The surface this antibody covers is a stretch of helices and a connecting loop, where acidic side chains lie among aromatic and other nonpolar ones. It belongs to a DUF3791 domain-containing protein from Bacteroidales, and our binder is an Fv, a pair of heavy-chain and light-chain variable domains. Every structure and every judgment about binding here comes from computation rather than experiment.

The target sequence: MLPYLVELTREERILGFVATSIETLSRRLNRPYIEVYAAMKESGALQYMVDCYEPLHTQSREYVDDSILEFIHNRNISI

The starting antibody: VH: EVQLQESGAELVRPGTSVKMSCKAAGYTFTIYALGWVKQRPGHGLEWIGDIFPYSGTKNYNEKFKGKATLTADTSSSTAYMQLSSLTSEDSALYYCARLLPASPFTLEYWGQGTLVTVSA VL: DIVMTQSPASLSASVGETVTITCRASENVFKFLTWYQQKQGKSPQLLVYNSNKLAEGVPSRFSGSGSGTQFSLKINSLQPEDFGSYYCQHDVDGSYTFGTGTKLEIK

The two are predicted to dock like this:
């Protein structure tokens, strides 16, 4: 059985980017995945990540996670 | 009102180091990234790097790795940039600027600049 | 790295005229193009981000447009305070590149 590669759409790449970010933030903050997701959704950070995918996804994991937290904290949501 | 006050002009010798500061006022220092930009006469603008003061996470332009070191002191709301092993190529005006949170790498508010002159 | 080229490099115009400056990217930067204004002897100031969004406090006589590789900044009815240098910037690939600059001078 030969392996093969599948080209991902922009939407599929964004979904992976968001999922990874929730996971890394959950680990960094020691908070449940669902709580991190809820904060990102409520603050509008999910939409921010979609809208700014191209410049954000090329950055380090630390930069991305800090940018998301900065966004959330600017909306006075504590996590 | 958002203010970024940079330290005064520096006249320094080649091979030495210089450390400049950027004191922030009028906003919550820890929830905005700060960037640094170099401007030489006739050479336009060059991005150096940025720092998130809360975490201390830094991001550098590859051209400035080993040249520039970014730090921040949250207790004084002050960011710092140190330039090492100075040469005449480092003579420039250096700005700090606050990033716009909703638009990555967009520099919203700028300091007045620190002039560094490297003279033999 | 994505190279940003501005044209014209310099431009002379009179108060009241309308001018357009352009910024060309060597590769697709989508909508992620920023314009800064730098008046003589002053720090740069944010003018437009995301191609066409005016920063807070920027007069409506400024407008940005474009996507992909071709972008324009239009200034309607120039005022004395509009003279200076204009820079575009992108950061889609992490290279943090500013354009070459356009100097707008009074005729």
């Amino acid at each position: 059985m030969l392996p093969y590669l599948v080209e991902l759409t922009r939407e599929e790449r964004i979904l992976g980017f968001v999922a990874t970010s929730i996971e890394t933030l959950s680990r960094r903050l020691n908070r449940p995945y669902i709580e991190v997701y809820a904060a990102m959704k409520e603050s509008g950070a999910l939409q921010y990540m979609v809208d700014c995918y191209e410049p954000l996804h090329t950055q380090s994991r630390e930069y991305v996670d800090d940018s998301i937290l900065e966004f959330i904290h600017n909306r006075n949501i504590s996590i | 009102e958002v203010q970024l006050q940079e330290s005064g002009a520096e006249l320094v010798r080649p091979g030495t180091s210089v450390k400049m500061s950027c004191k922030a006022a009028g906003y919550t220092f820890t929830i905005y990234a700060l960037g640094w930009v170099k401007q030489r006469p006739g050479h336009g603008l060059e991005w150096i790097g940025d720092i998130f003061p809360y975490s201390g996470t830094k991001n550098y332009n590859e051209k400035f790795k080993g040249k520039a070191t970014l730090t921040a002191d949250t207790s004084s709301s002050t960011a710092y940039m140190q330039l090492s092993s100075l040469t005449s190529e480092d003579s420039a005006l250096y700005y700090c600027a606050r990033l716009l949170p909703a638009s990555p790498f967009t520099l919203e508010y700028w300091g007045q600049g620190t002039l560094v002159t490297v003279s033999a | 790295d994505i190279v940003m080229t501005q044209s014209p490099a310099s431009l002379s115009a009179s108060v009241g005229e309308t001018v357009t400056i352009t910024c060309r990217a060597s590769e697709n930067v989508f909508k992620f193009l920023t314009w800064y204004q730098q008046k003589q002897g002053k720090s740069p100031q944010l003018l437009v981000y995301n191609s066409n969004k005016l920063a807070e406090g920027v007069p409506s006589r400024f407008s940005g447009s474009g996507s992909g590789t071709q972008f324009s900044l239009k200034i309607n009815s120039l005022q004395p305070e509009d003279f200076g240098s204009y820079y575009c910037q992108h950061d889609v690939d992490g290279s943090y590149t500013f354009g070459t600059g356009t100097k707008l001078e009074i005729k």

We number residues sequentially along each chain, not by an antibody convention. Each candidate is one substitution in the incumbent, the best design so far, and is compared with it.

## Candidate 1: light-chain F30I

Light-chain Phe30, in CDR-L1, rests against target Glu54. The predicted outcome of F30I is a loss of binding, with no reliable pose. Isoleucine is also nonpolar, but its branched shape probably covers the glutamate less well than a flat ring.

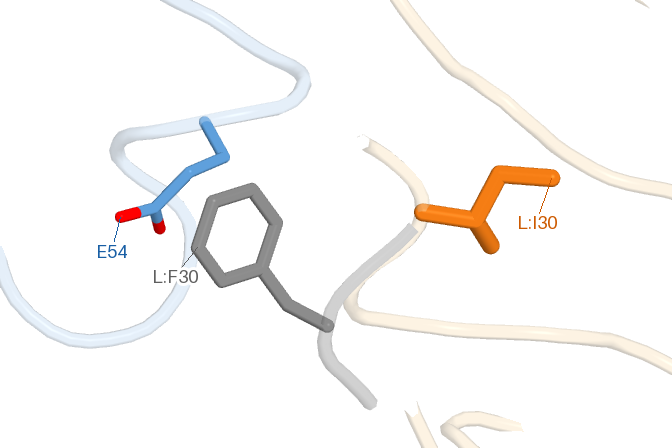
Light-chain F30I beside Glu54, with the old side chain gray, the new one orange and target residues blue. These views use one predicted model apiece and draw its polar contacts as dashes; the text goes by what most predictions agree on, which may be fewer bonds.

## Candidate 2: light-chain Y96F

Light-chain Tyr96, in CDR-L3, hydrogen-bonds to target Gln59. The computed verdict on Y96F is destabilizing for binding, and the pose becomes uncertain. Phenylalanine lacks only the hydroxyl, which suggests that this hydrogen bond matters.

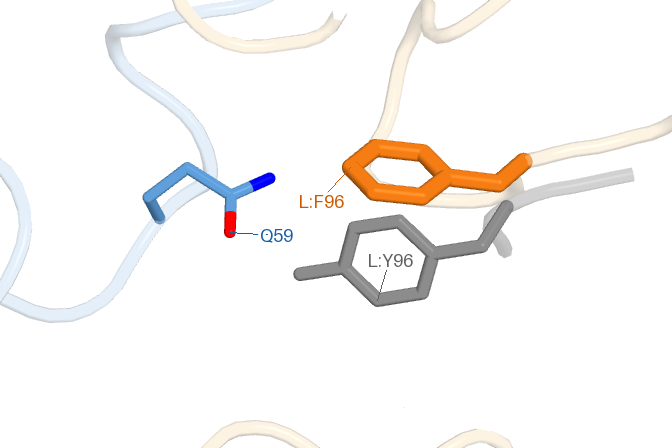
Light-chain Y96F with target Gln59.

## Candidate 3: heavy-chain T57S

Heavy-chain Thr57, in CDR-H2, touches target Glu62 and hydrogen-bonds to Asp66. Predicted affinity for T57S goes down sharply, and no dependable pose emerges. Serine keeps a hydroxyl but loses the methyl group, which may both fill space and orient that hydroxyl.

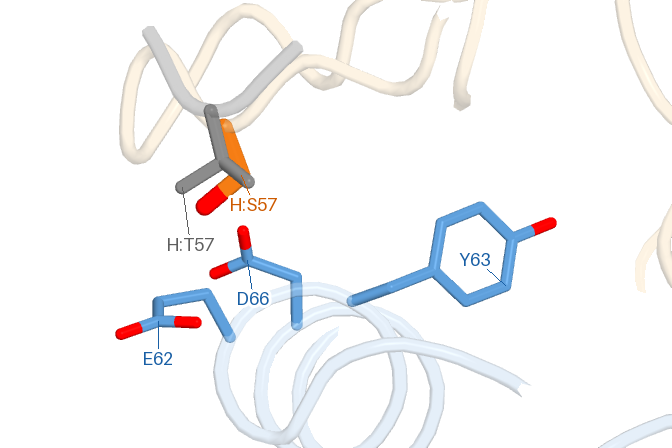
Heavy-chain T57S with target Glu62, Tyr63 and Asp66.

## Candidate 4: heavy-chain Y32N

Heavy-chain Tyr32, in CDR-H1, lies against target Asn74 and hydrogen-bonds to it. The prediction flags Y32N as a gain in affinity. The asparagine only grazes Glu70 and Asn74, while heavy-chain Phe52 picks up contact with Glu70. Removing the bulky ring may let neighboring loops settle against the helix. Y32N is carried forward.

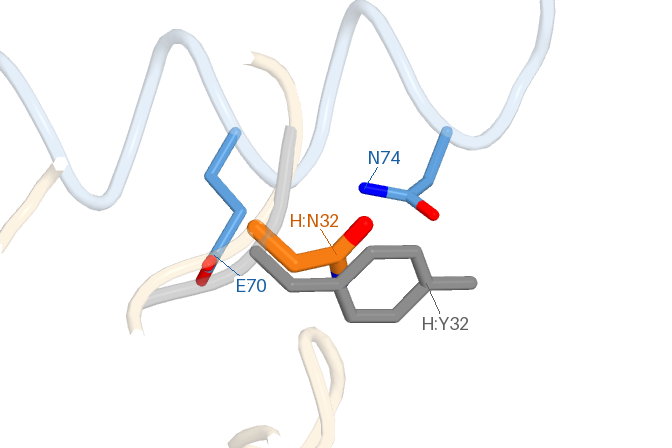
Heavy-chain Y32N with target Glu70 and Asn74.

## Candidate 5: heavy-chain T57N

In the new incumbent, heavy-chain Thr57 touches target Glu62 and Tyr63 and still bonds to Asp66. With T57N, modelled binding falls steeply, leaving no trustworthy pose. Asparagine can donate hydrogen bonds, but its longer, planar amide probably cannot reproduce threonine's fit.

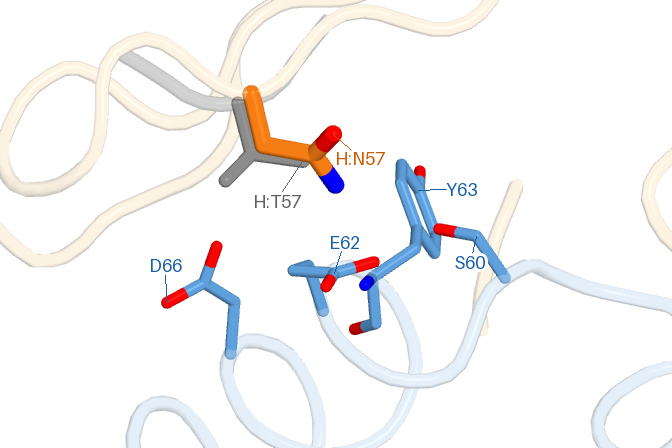
Heavy-chain T57N with target Ser60, Glu62, Tyr63 and Asp66.

## Candidate 6: heavy-chain D50S

Heavy-chain Asp50, in CDR-H2, both packs against target Tyr63 and hydrogen-bonds to it. The predicted outcome of D50S is essentially no change. Serine loses the packing but keeps a hydrogen bond, so a small polar partner seems sufficient, charged or not. The incumbent keeps its aspartate.

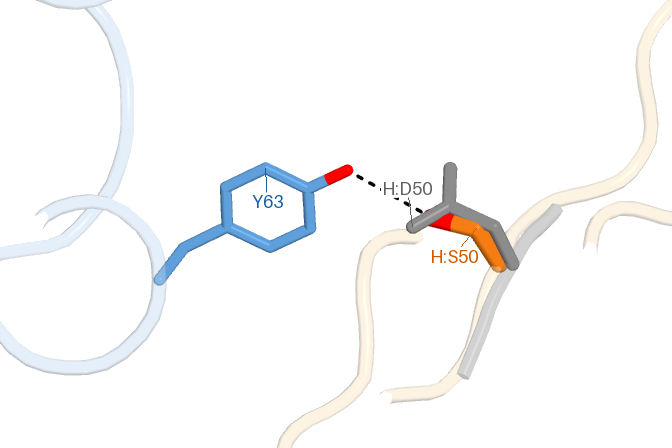
Heavy-chain D50S with target Tyr63.

## Candidate 7: heavy-chain P104S

Heavy-chain Pro104, in CDR-H3, nestles among target Tyr48, Cys52, Pro55 and Leu56. The computed verdict on P104S is strongly destabilizing, and the complex cannot be placed with confidence. Serine probably fills this nonpolar patch poorly, and it also frees a backbone that proline restrains.

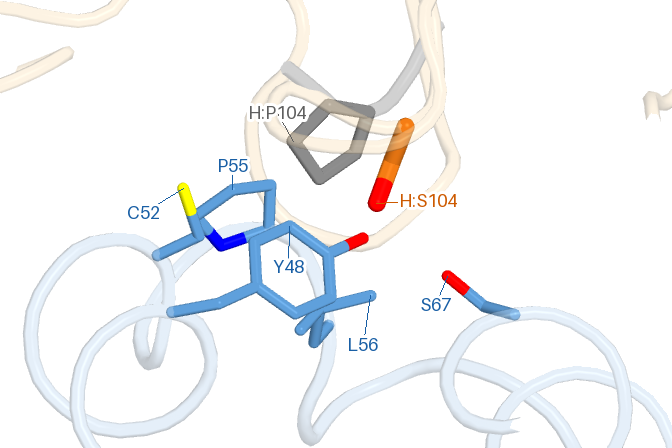
Heavy-chain P104S with target Tyr48, Cys52, Pro55, Leu56 and Ser67.

## Candidate 8: light-chain F32S

Light-chain Phe32, in CDR-L1, spans target Asp51, Cys52, Glu54 and Pro55. Predicted affinity for F32S drops a long way, with no reliable pose. A serine is presumably too small to replace the broad face the ring lays over this end of the helix.

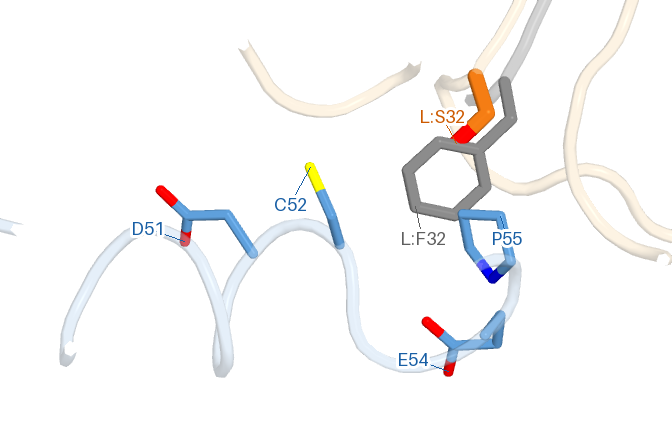
Light-chain F32S with target Asp51, Cys52, Glu54 and Pro55.

## Candidate 9: light-chain D93S

Light-chain Asp93, in CDR-L3, has no consistent contact with the target. The prediction flags D93S as lower in affinity. The serine just brushes target Thr58. Farther away, heavy-chain Phe52 and Pro101 lose contact with Glu70, while heavy-chain Ile31 gains a backbone hydrogen bond to Asn74. The effect may be indirect, since the local contacts do not explain it.

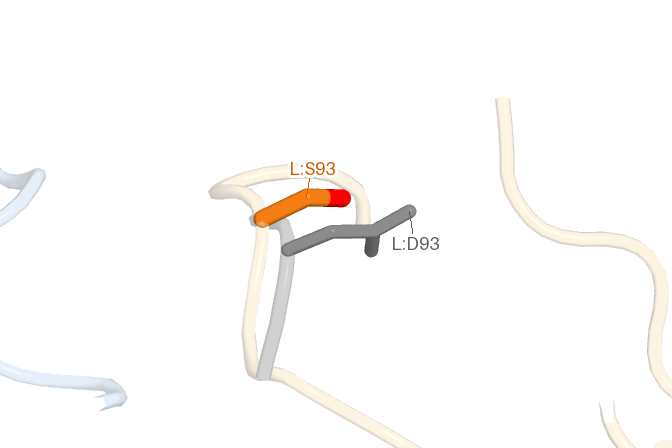
Light-chain D93S, with no target residue close enough to draw.

## Candidate 10: light-chain F30Y

We return to light-chain Phe30 and its contact with target Glu54. With F30Y, modelled binding stays about where it is. Tyrosine rests on the same glutamate, suggesting that the ring does the work and the hydroxyl adds little. Phenylalanine stays.

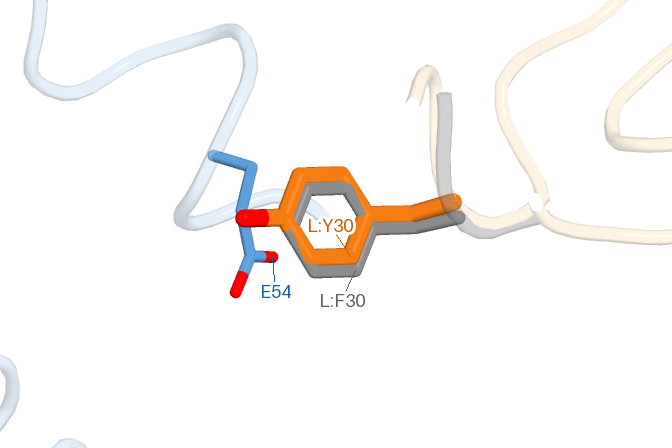
Light-chain F30Y with target Glu54.

## Candidate 11: heavy-chain S103E

Heavy-chain Ser103, in CDR-H3, makes only glancing contact with target Tyr48. The predicted outcome of S103E is a large loss, and the pose is no longer dependable. Glutamate may crowd the neighboring proline's patch, and it brings negative charge toward an already acidic surface.

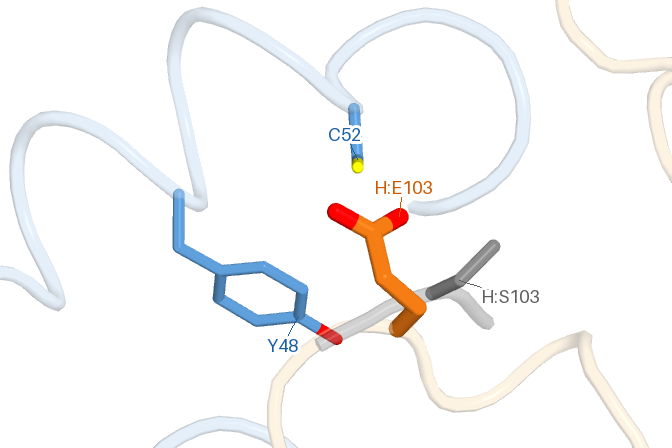
Heavy-chain S103E with target Tyr48 and Cys52.

## Candidate 12: heavy-chain N32H

Heavy-chain Asn32 sits lightly against target Glu70 and Asn74. The computed verdict on N32H is destabilizing for binding. Yet histidine hydrogen-bonds to Asn74, as the original tyrosine does. Both rings fare worse than asparagine, so their bulk may cost more than the bond returns.

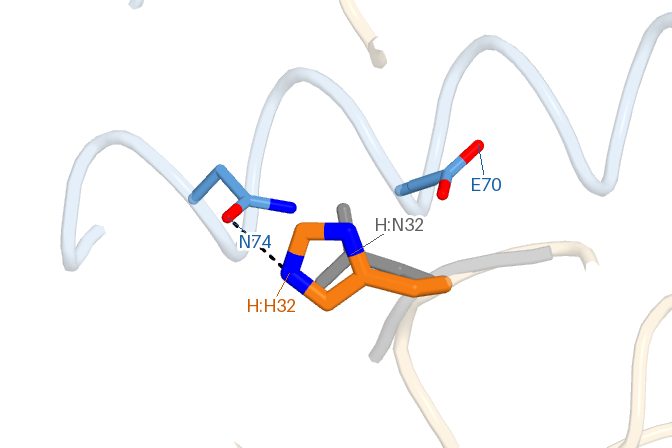
Heavy-chain N32H with target Glu70 and Asn74.

## Candidate 13: heavy-chain T57Y

Heavy-chain Thr57 remains against target Glu62 and Tyr63, bonded to Asp66. Predicted affinity for T57Y goes far down, without a trustworthy pose. Tyrosine is probably too large, with its hydroxyl too far out. Three different polar replacements now suggest a site closely matched to threonine's shape.

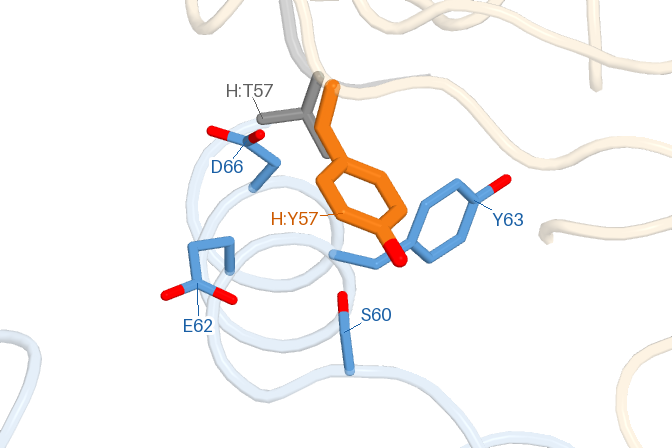
Heavy-chain T57Y with target Ser60, Glu62, Tyr63 and Asp66.

## Candidate 14: light-chain F30D

Next, F30D puts aspartate in place of the light-chain ring that lies on target Glu54. The prediction flags a severe drop in affinity, and no convincing pose is found. Aspartate gives up the ring and probably repels the glutamate too, which would explain why it costs more than isoleucine.

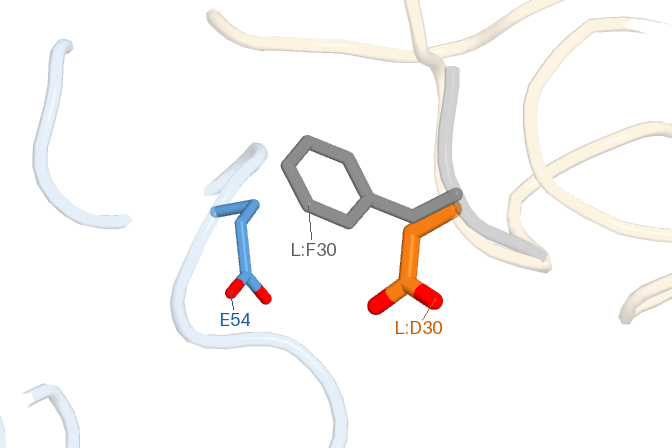
Light-chain F30D with target Glu54.

## Candidate 15: heavy-chain F52L

Heavy-chain Phe52, in CDR-H2, lies along target Tyr63, Asp66, Ser67 and Glu70. With F52L, modelled binding falls sharply and the pose becomes unreliable. Leucine may be too short to span these residues, and it offers their polar groups nothing in return.

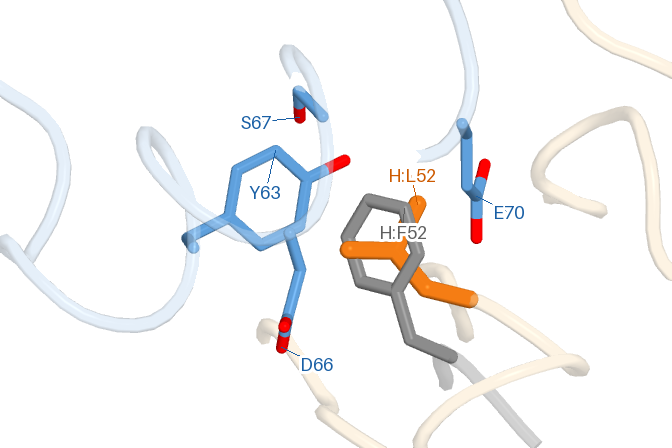
Heavy-chain F52L with target Tyr63, Asp66, Ser67 and Glu70.

## Candidate 16: heavy-chain F52K

F52K places lysine at that same heavy-chain position, facing target Tyr63, Asp66, Ser67 and Glu70. The predicted outcome is an improvement in binding. Lysine keeps the packing on Tyr63, Asp66 and Glu70, hydrogen-bonds to Ser67 and forms a salt bridge with Glu70.

Elsewhere on the heavy chain, Ile31 gains a backbone hydrogen bond to Asn74, while Ala33 loses its backbone bond to Glu70, Pro101 its contact with Glu70, and Thr57 its contact with Glu62. Reach and a positive tip on this acidic helix plausibly outweigh those losses. F52K joins Y32N in the incumbent.

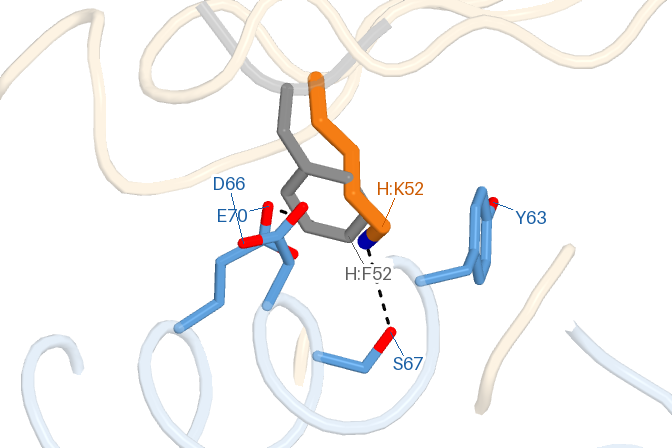
Heavy-chain F52K with target Tyr63, Asp66, Ser67 and Glu70.

## Candidate 17: heavy-chain P101Y

Heavy-chain Pro101, in CDR-H3, touches target Asn74. The computed verdict on P101Y is strongly stabilizing for binding. Tyrosine keeps that contact and extends to Phe71 and Arg75. An aromatic ring suits both a phenylalanine neighbor and an arginine side chain, so the added surface is the likely reason. P101Y is kept.

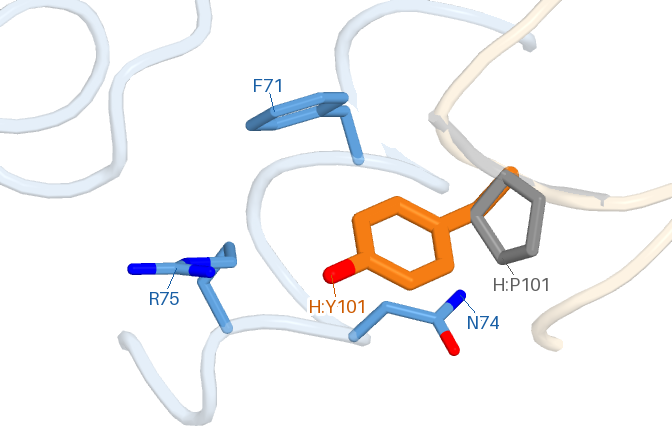
Heavy-chain P101Y with target Phe71, Asn74 and Arg75.

## What this target wants

The best design carries heavy-chain Y32N, F52K and P101Y. Its predicted binding is far better than the starting antibody's, and its interface is modelled with confidence.

The final antibody: VH: EVQLQESGAELVRPGTSVKMSCKAAGYTFTINALGWVKQRPGHGLEWIGDIKPYSGTKNYNEKFKGKATLTADTSSSTAYMQLSSLTSEDSALYYCARLLYASPFTLEYWGQGTLVTVSA VL: DIVMTQSPASLSASVGETVTITCRASENVFKFLTWYQQKQGKSPQLLVYNSNKLAEGVPSRFSGSGSGTQFSLKINSLQPEDFGSYYCQHDVDGSYTFGTGTKLEIK

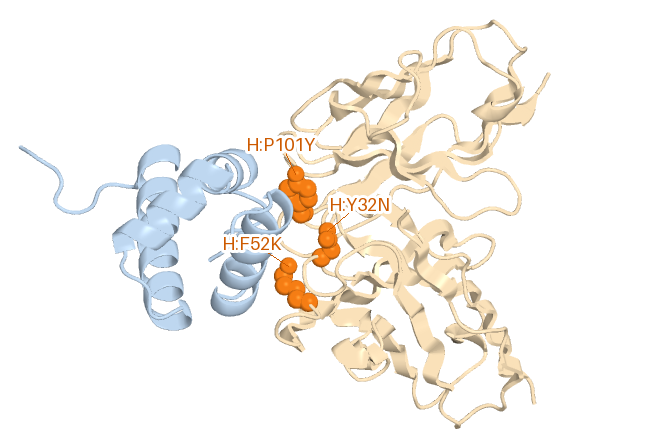
The final complex, with the target pale blue, the binder pale orange and the side chains that differ from the start as orange spheres.

Around the target's loop, the predictions favor rings: heavy-chain Pro104 among Tyr48, Cys52, Pro55 and Leu56, light-chain Phe32 across Asp51, Cys52, Glu54 and Pro55, and phenylalanine or tyrosine at light-chain 30 against Glu54. Light-chain Tyr96 should keep its hydroxyl for Gln59. Heavy-chain Phe105 also covers Pro55, Gln59 and Tyr63, though no candidate tests it.

Along the acidic helix, they favor well-fitted polar groups on the heavy chain: Thr57 for Asp66, aspartate or serine at 50 for Tyr63, and Lys52 for Ser67 and Glu70. Farther along, they prefer a compact asparagine at heavy-chain 32, which hydrogen-bonds to Asn74 in the final model, and a tyrosine at heavy-chain 101 reaching Phe71 and Arg75.

They argue against negative charge at light-chain 30 or heavy-chain 103, serine in place of the packing rings, a bulky ring at heavy-chain 32 and leucine at heavy-chain 52. They also favor leaving heavy-chain Thr57 and light-chain Asp93 alone, where even modest changes weaken predicted binding.